The target was a bacterial LppA-like lipoprotein, and the binder was a nanobody directed at a site made up mostly of β-strands, with a few loop residues.

Target sequence: MRTSPAALLPVLVASALLGGCSAPGGLDPAEARDRFTTVLDDTQNEVGGEWENVDDPTARNCTIPLFVDGTRYPALRLADAPRDASEAAAAVTEYWQGLDYRVDSTAVGDVTELQGSGRGEVLVFRVSDDGMTLQGESECRPD

Starting nanobody: QVQLQESGGGLVQPGGSLRLSCAASGTIFFEEAIGWYRQAPGKERELVASITSDGNQKYAESVEGRFTISRDNVKNTLYLQMNSLKPEDTAMYYCRDVVQLSWGQGTQVTVSS

Backbone model:
Amino acid sequence: MRTSPAALLPVLVASALLGGCSAPGGLDPAEARDRFTTVLDDTQNEVGGEWENVDDPTARNCTIPLFVDGTRYPALRLADAPRDASEAAAAVTEYWQGLDYRVDSTAVGDVTELQGSGRGEVLVFRVSDDGMTLQGESECRPD
Amino acid sequence: QVQLQESGGGLVQPGGSLRLSCAASGTIFFEEAIGWYRQAPGKERELVASITSDGNQKYAESVEGRFTISRDNVKNTLYLQMNSLKPEDTAMYYCRDVVQLSWGQGTQVTVSS
Repeated sequence: MRTSPAALLPVLVASALLGGCSAPGGLDPAEARDRFTTVLDDTQNEVGGEWENVDDPTARNCTIPLFVDGTRYPALRLADAPRDASEAAAAVTEYWQGLDYRVDSTAVGDVTELQGSGRGEVLVFRVSDDGMTLQGESECRPD
Repeated sequence: QVQLQESGGGLVQPGGSLRLSCAASGTIFFEEAIGWYRQAPGKERELVASITSDGNQKYAESVEGRFTISRDNVKNTLYLQMNSLKPEDTAMYYCRDVVQLSWGQGTQVTVSS
């Protein structure tokens, strides 16, 4: 007489199923937002300083190729100037490149602007002797 | 890029008033946080007042109650109403786009008898 361990297995299977709910073909908009905001949070930690996160909580409509409607989320983070603007820009560049983003750097007046491309996200870091900003949008994902 | 142009500065006696304007043109972000900064001779630039797109205002303690910031999103114009001016308010006043870290060229305010 064996009480089946299979009676305990349905509980474990339910736990595994709860961990696996994602949209077909990739992340849902909320998961894409979480990945995106984690990158921003970690970028802020790489440069240090005191950051104010002022993200607009309102989702944005977007279009995926072949006219598929989607959703993405913006973010905006602000900080006072770093001790050294060049060191901050280098740290962000190295960090984003380590995550396989393509990083383009431009100078706009005395502001260094870094644009990170990859994963369908938009990442923009700006730094000068007057401050830092971190701005972007999560990947557009189907609803 | 946002291009910023300040106007309305000048020479005024203590206790007088001025209204500064900042016209924004080019790529306009009505969701941007915009503010007024000033720099007196030999001092660092300091925040005077800022306003968000939803109308939240912040002021330096030295100007609170005397200065009023406002924005006109239809005209893409930022204003600073400056009342009860003191000699200590003498500075170059700058409009700034906080997100793009961009500055106007400034307008001089001189408070002197």

All structures were predicted, and every effect described here rests on a computed assessment of the interface rather than a measurement. Residues are numbered sequentially along each chain, not by an antibody scheme.

In the starting model, CDR3 made most of the contacts. Its Val99 lay against target Leu76 and Gln135 and formed backbone hydrogen bonds to Arg126 and Thr133, while its Leu101 nestled among target Val111, Arg126, Val127, Gly131 and Thr133. Each candidate was compared with the parent sequence, meaning the best design up to that point.

The first candidate, V98A+V99M+L101Q, was strongly disfavored by the calculation. No reliable binding pose emerged. Shortening binder Val98, which had touched target Leu78, and putting a polar amide at position 101 may have weakened nonpolar packing, but the three effects could not be separated.

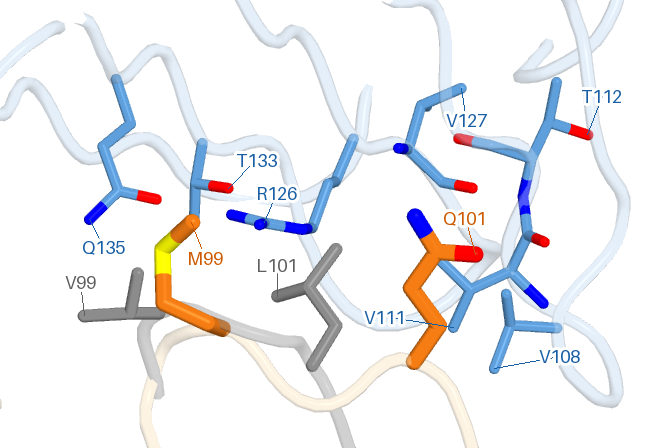
L101Q and V99M overlaid on the parent pose near target Val111, Arg126 and Thr133, with old side chains in gray, new ones in orange and target residues in blue. These views use one predicted model apiece and draw its polar contacts as dashes; the text follows the consensus of the predictions, so the two can differ.

E31A+R96F+V98Y gave a predicted gain and became the parent sequence. Binder Arg96 had hydrogen-bonded to the backbone of target Asp130, whereas Phe96 packed against that residue. Tyr98 kept the contact with target Leu78 and added a backbone hydrogen bond to Thr133. Position 31, in CDR1, made no steady contact before or after. The pose also shifted, bringing binder Glu32 against target Leu76 and taking Leu101 off target Thr133. The aromatic rings may have helped seat CDR3 along the target strands, although no single mutation could be credited.

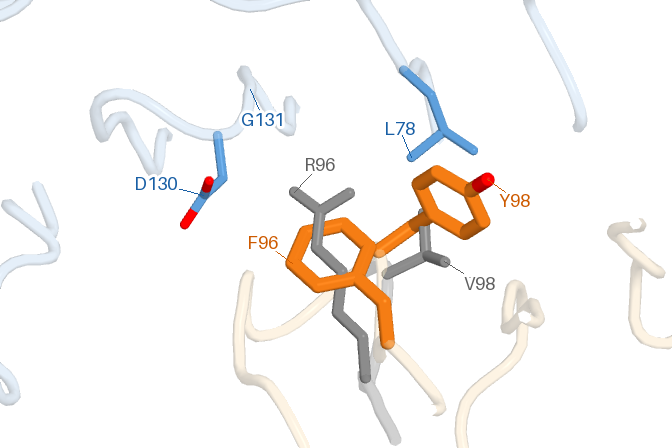
V98Y and R96F with target Leu78, Asp130 and Gly131.

A33K+Q100Y was expected to enhance affinity, and both mutations were carried forward. In CDR1, Ala33 had only grazed target Leu76 and Leu78. Lysine, with its long hydrocarbon stem and charged tip, both packed against Leu78 and formed a salt bridge with target Glu52. In CDR3, the marginal contacts of Gln100 gave way to Tyr100 lying against target Arg126, a residue well suited to an aromatic partner. Either change could have offset the loss of a salt bridge between binder Glu32 and target Arg60.

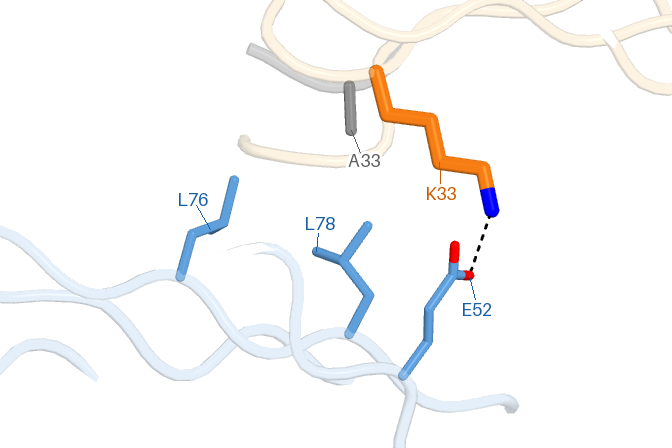
A33K with target Glu52, Leu76 and Leu78.

With V99N+Y100D, the modelled interface deteriorated sharply. Asn99 retained the contacts of valine, and Asp100 even formed a salt bridge with target Arg126. However, binder Tyr98 lost its backbone bond to target Thr133, and binder Glu32 came close to the like-charged target Asp56. These changes, along with a polar amide against target Leu76 and the missing aromatic ring, plausibly outweighed the new charge pair.

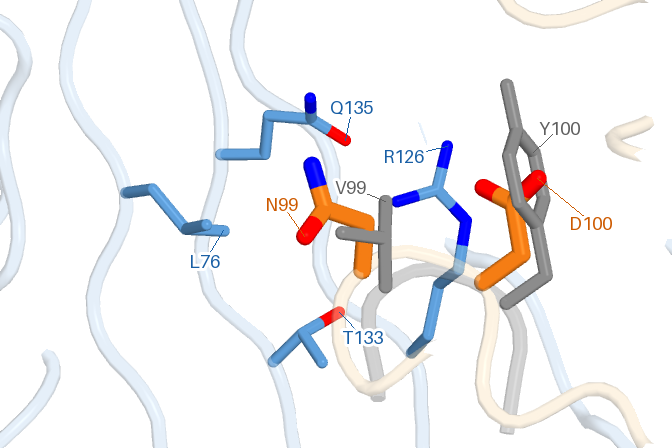
V99N and Y100D with target Leu76, Arg126, Thr133 and Gln135.

Y98I+V99M+L101R was a much poorer predicted binder and could not be placed on the target with confidence. One likely difficulty was the arginine, which put a positive charge where binder Leu101 had rested against target Val111, Val127 and the similarly charged Arg126.

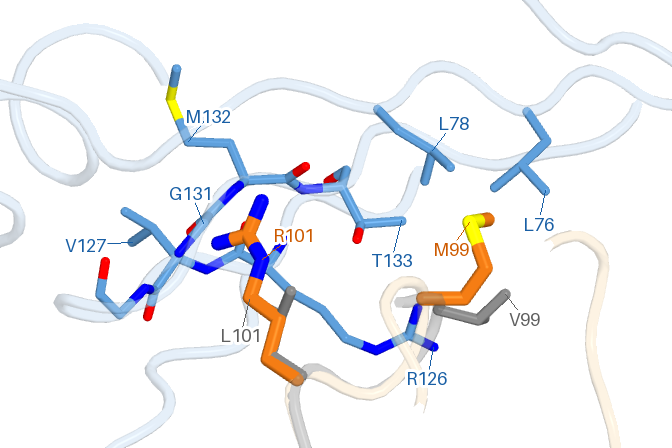
L101R and V99M overlaid on the parent pose, with target Leu76, Arg126, Val127 and Thr133.

V99M+Y100T produced a predicted loss. Met99 kept the backbone bonds and the contact with target Leu76, and also reached Gln135, but Thr100 only brushed target Val111 and Arg126. Binder Tyr98 again lost its backbone bond, and Glu32 again approached target Asp56. Methionine at position 99 was thus compatible with a defined pose, suggesting that the accompanying mutations had contributed when earlier candidates containing it lacked one.

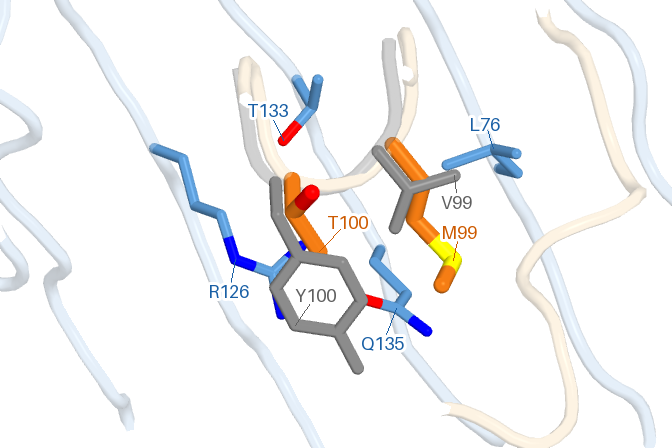
V99M and Y100T with target Leu76, Arg126, Thr133 and Gln135.

Y98R+Y100W+L101Y was expected to reduce affinity greatly. The model settled on no dependable pose. Larger rings at adjacent binder positions may have crowded the surface around target Arg126, where Tyr100 and Leu101 had both packed.

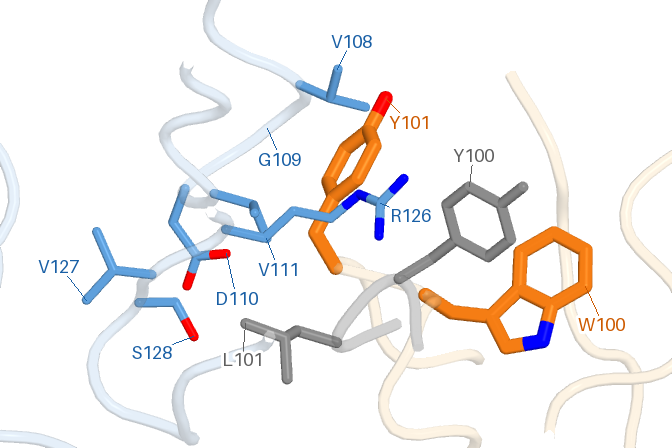
L101Y and Y100W overlaid on the parent pose, with target Val108, Val111, Arg126 and Val127.

The calculation heavily disfavored F96V+L101P, leaving its binding mode unresolved. Valine offered less surface than phenylalanine to cover target Asp130. Proline both removed the leucine side chain and constrained the backbone, which could have distorted CDR3.

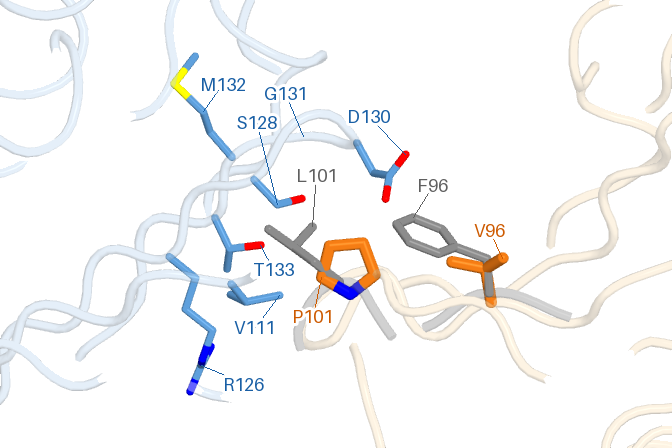
L101P and F96V overlaid on the parent pose, with target Val111, Arg126, Asp130 and Gly131.

A large predicted loss followed from Y98K+V99T+Y100P. No trustworthy pose was found even though binder Leu101 was retained. The mutated stretch had supplied the backbone bonds to target Arg126 and Thr133, and a proline beside two more polar side chains may have disrupted that pairing.

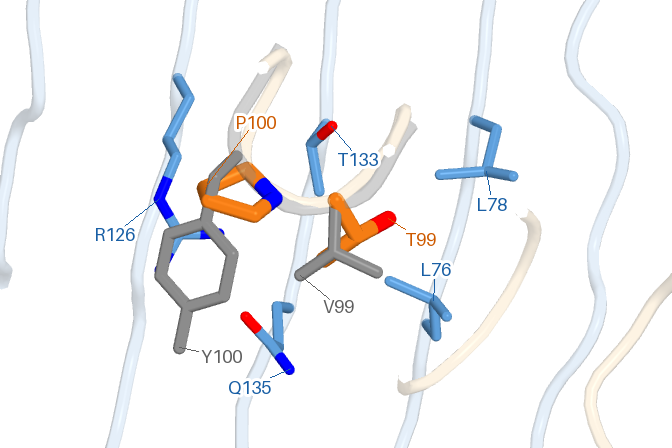
V99T and Y100P overlaid on the parent pose, with target Leu76, Leu78, Arg126 and Thr133.

E32Y+Y100D+L101T was a far poorer predicted binder, with no well-defined placement. Binder Glu32 had touched target Leu76, but the effect of tyrosine there could not be judged. Putting small polar residues at positions 100 and 101 probably sacrificed packing around target Arg126 and Val111.

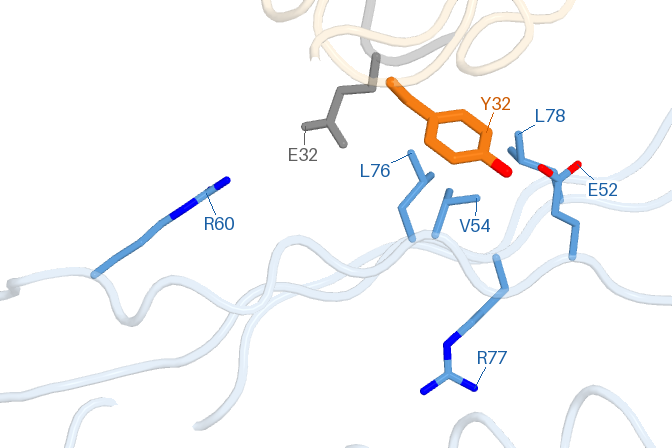
E32Y overlaid on the parent pose, with target Glu52, Arg60, Leu76 and Leu78.

For Y98N+V99Q+L101S, the modelled interface deteriorated severely, and the pose became uncertain. All three replacements were polar, and presumably matched poorly with the target leucines and valines that CDR3 had covered.

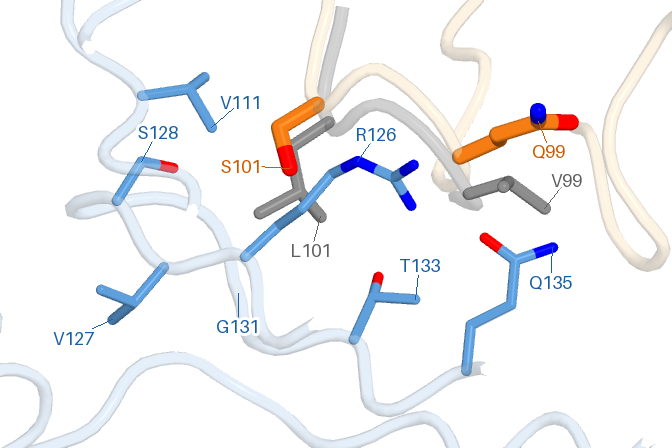
L101S and V99Q overlaid on the parent pose, with target Val111, Arg126, Val127 and Thr133.

Y98N+Y100Q+L101I was strongly disfavored by the calculation, although a pose was retained. Ile101 occupied roughly the same site as leucine, losing target Val127 but reaching Asp130, Met132 and Thr133. Asn98 touched target Leu78 without the backbone bond to Thr133, Gln100 scarcely met target Arg126, and binder Phe96 came away from target Asp130. A hydrophobic residue at position 101 was apparently not sufficient on its own.

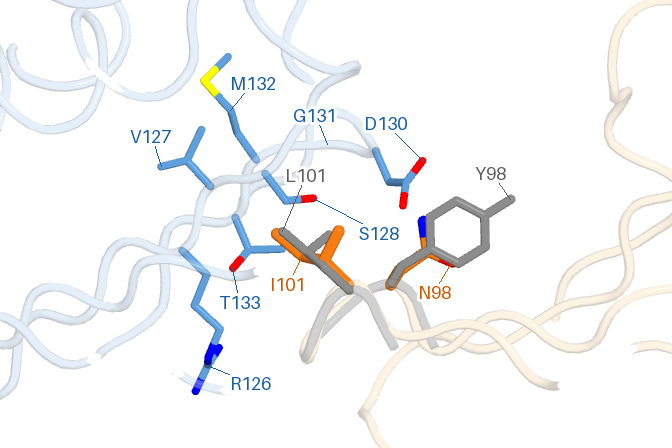
L101I and Y98N with target Arg126, Val127, Asp130, Met132 and Thr133.

K33S+T52S+V99L was expected to reduce affinity substantially and gave no reliable pose. Serine at position 33 could not reproduce the lysine's salt bridge to target Glu52, and leucine may have fitted less well than valine beside target Leu76. The binder's own Thr52, in CDR2, had made no steady contact.

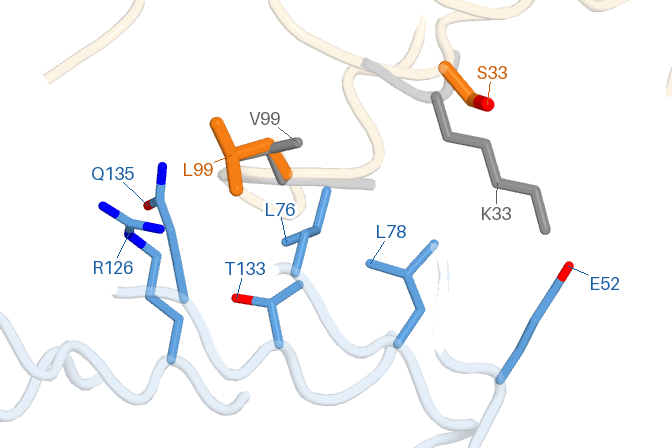
V99L and K33S overlaid on the parent pose, with target Glu52, Leu76, Leu78 and Arg126.

F29S+I34K+S53G was favored by the calculation and became the parent sequence. None of these CDR1 and CDR2 positions made steady contact with the target before or after mutation, so the contacts did not explain the gain. An indirect effect on loop conformation was possible.

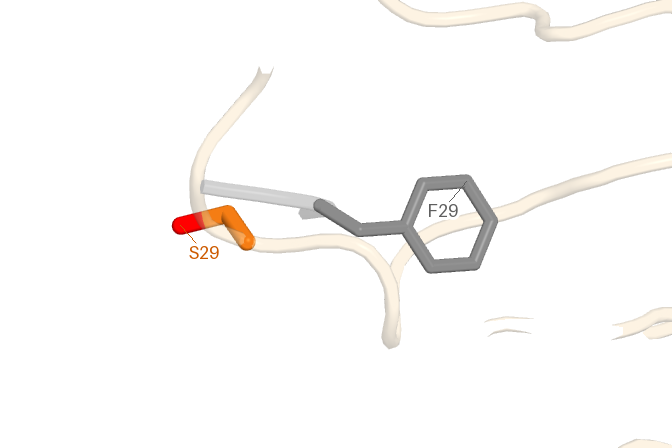
F29S, with the earlier binder overlaid on the new pose and no target residue near enough to be drawn.

V99I+L101Y brought a large predicted loss, and the complex could not be modelled with confidence. Both mutations added bulk, at position 99 beside target Leu76 and at position 101 among target Val111, Val127 and Gly131. Limited room at one or both sites was a plausible cause.

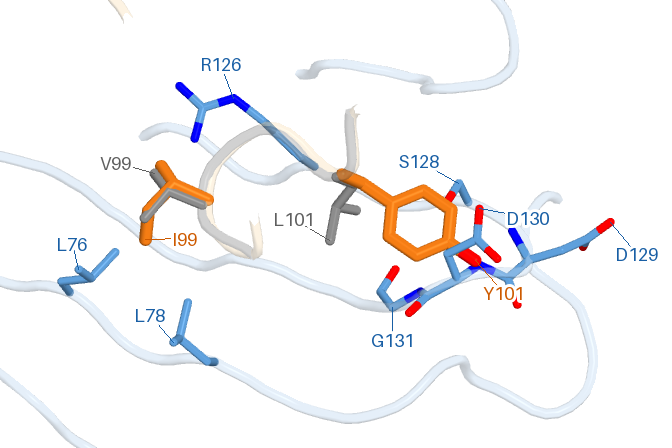
L101Y and V99I overlaid on the parent pose, with target Leu76, Arg126, Asp130 and Gly131.

V99P+Y100M+L101F was a much poorer predicted binder, again without a settled pose. Proline lacks a backbone amide hydrogen and may have broken the bonding of binder position 99 to target Arg126 and Thr133. The other mutations removed the ring at position 100 and introduced one where leucine had fitted.

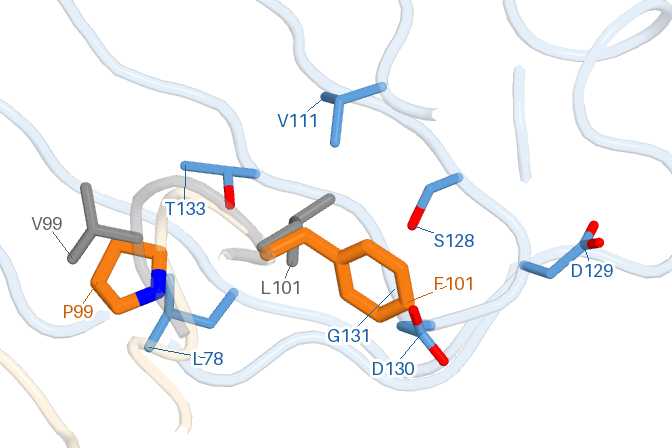
L101F and V99P overlaid on the parent pose, with target Leu78, Val111, Gly131 and Thr133.

The modelled interface deteriorated greatly with Y98L+Y100V+L101A, and no credible pose remained. All three new side chains were nonpolar but smaller, suggesting that this surface needed matching size and shape as well as hydrophobicity.

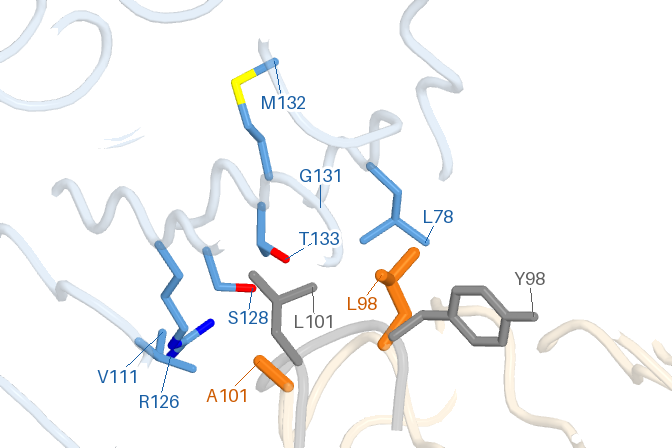
L101A and Y98L overlaid on the parent pose, with target Leu78, Val111, Arg126 and Thr133.

The best design overall was F29S+E31A+A33K+I34K+S53G+R96F+V98Y+Q100Y. It was a far better predicted binder than the starting nanobody, and its interface was modelled with confidence.

Final nanobody: QVQLQESGGGLVQPGGSLRLSCAASGTISFAEKKGWYRQAPGKERELVASITGDGNQKYAESVEGRFTISRDNVKNTLYLQMNSLKPEDTAMYYCFDYVYLSWGQGTQVTVSS

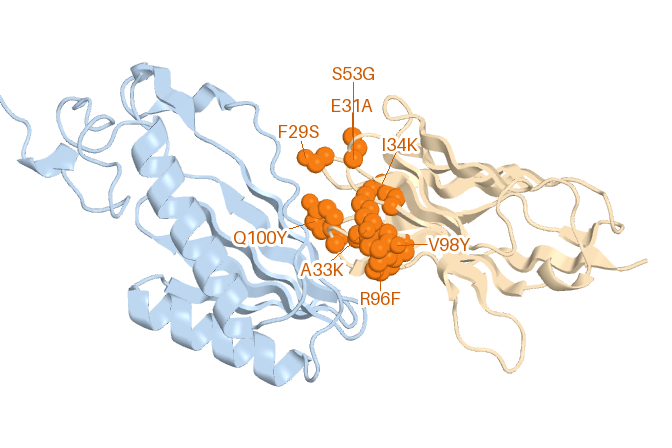
The final complex, with the target in pale blue, the binder in pale orange and side chains that differ from the start as orange spheres.

Taken together, the predictions favored a CDR3 whose backbone bonded to target Arg126 and Thr133 through positions 98 and 99. Its preferred side chains were a compact valine at 99 against target Leu76 and a leucine at 101 among target Val111, Arg126, Val127 and Gly131. Aromatic residues were favored around these: Phe96 against target Asp130, Tyr98, and Tyr100 against target Arg126. In CDR1, a long, positive side chain at 33 engaged target Glu52 and Leu78, while Glu32 touched target Leu76. Framework Gln1 and Trp103, which were never varied, completed the interface at target Val108 and Asp130, respectively.

The predictions argued against prolines in CDR3, against polar, charged or bulkier replacements for binder Val99 and Leu101, and against giving up Tyr100, even for a salt bridge. Every candidate that altered position 99 or 101 was disfavored. Because each carried several mutations, however, these preferences were better supported as a pattern than for any one residue.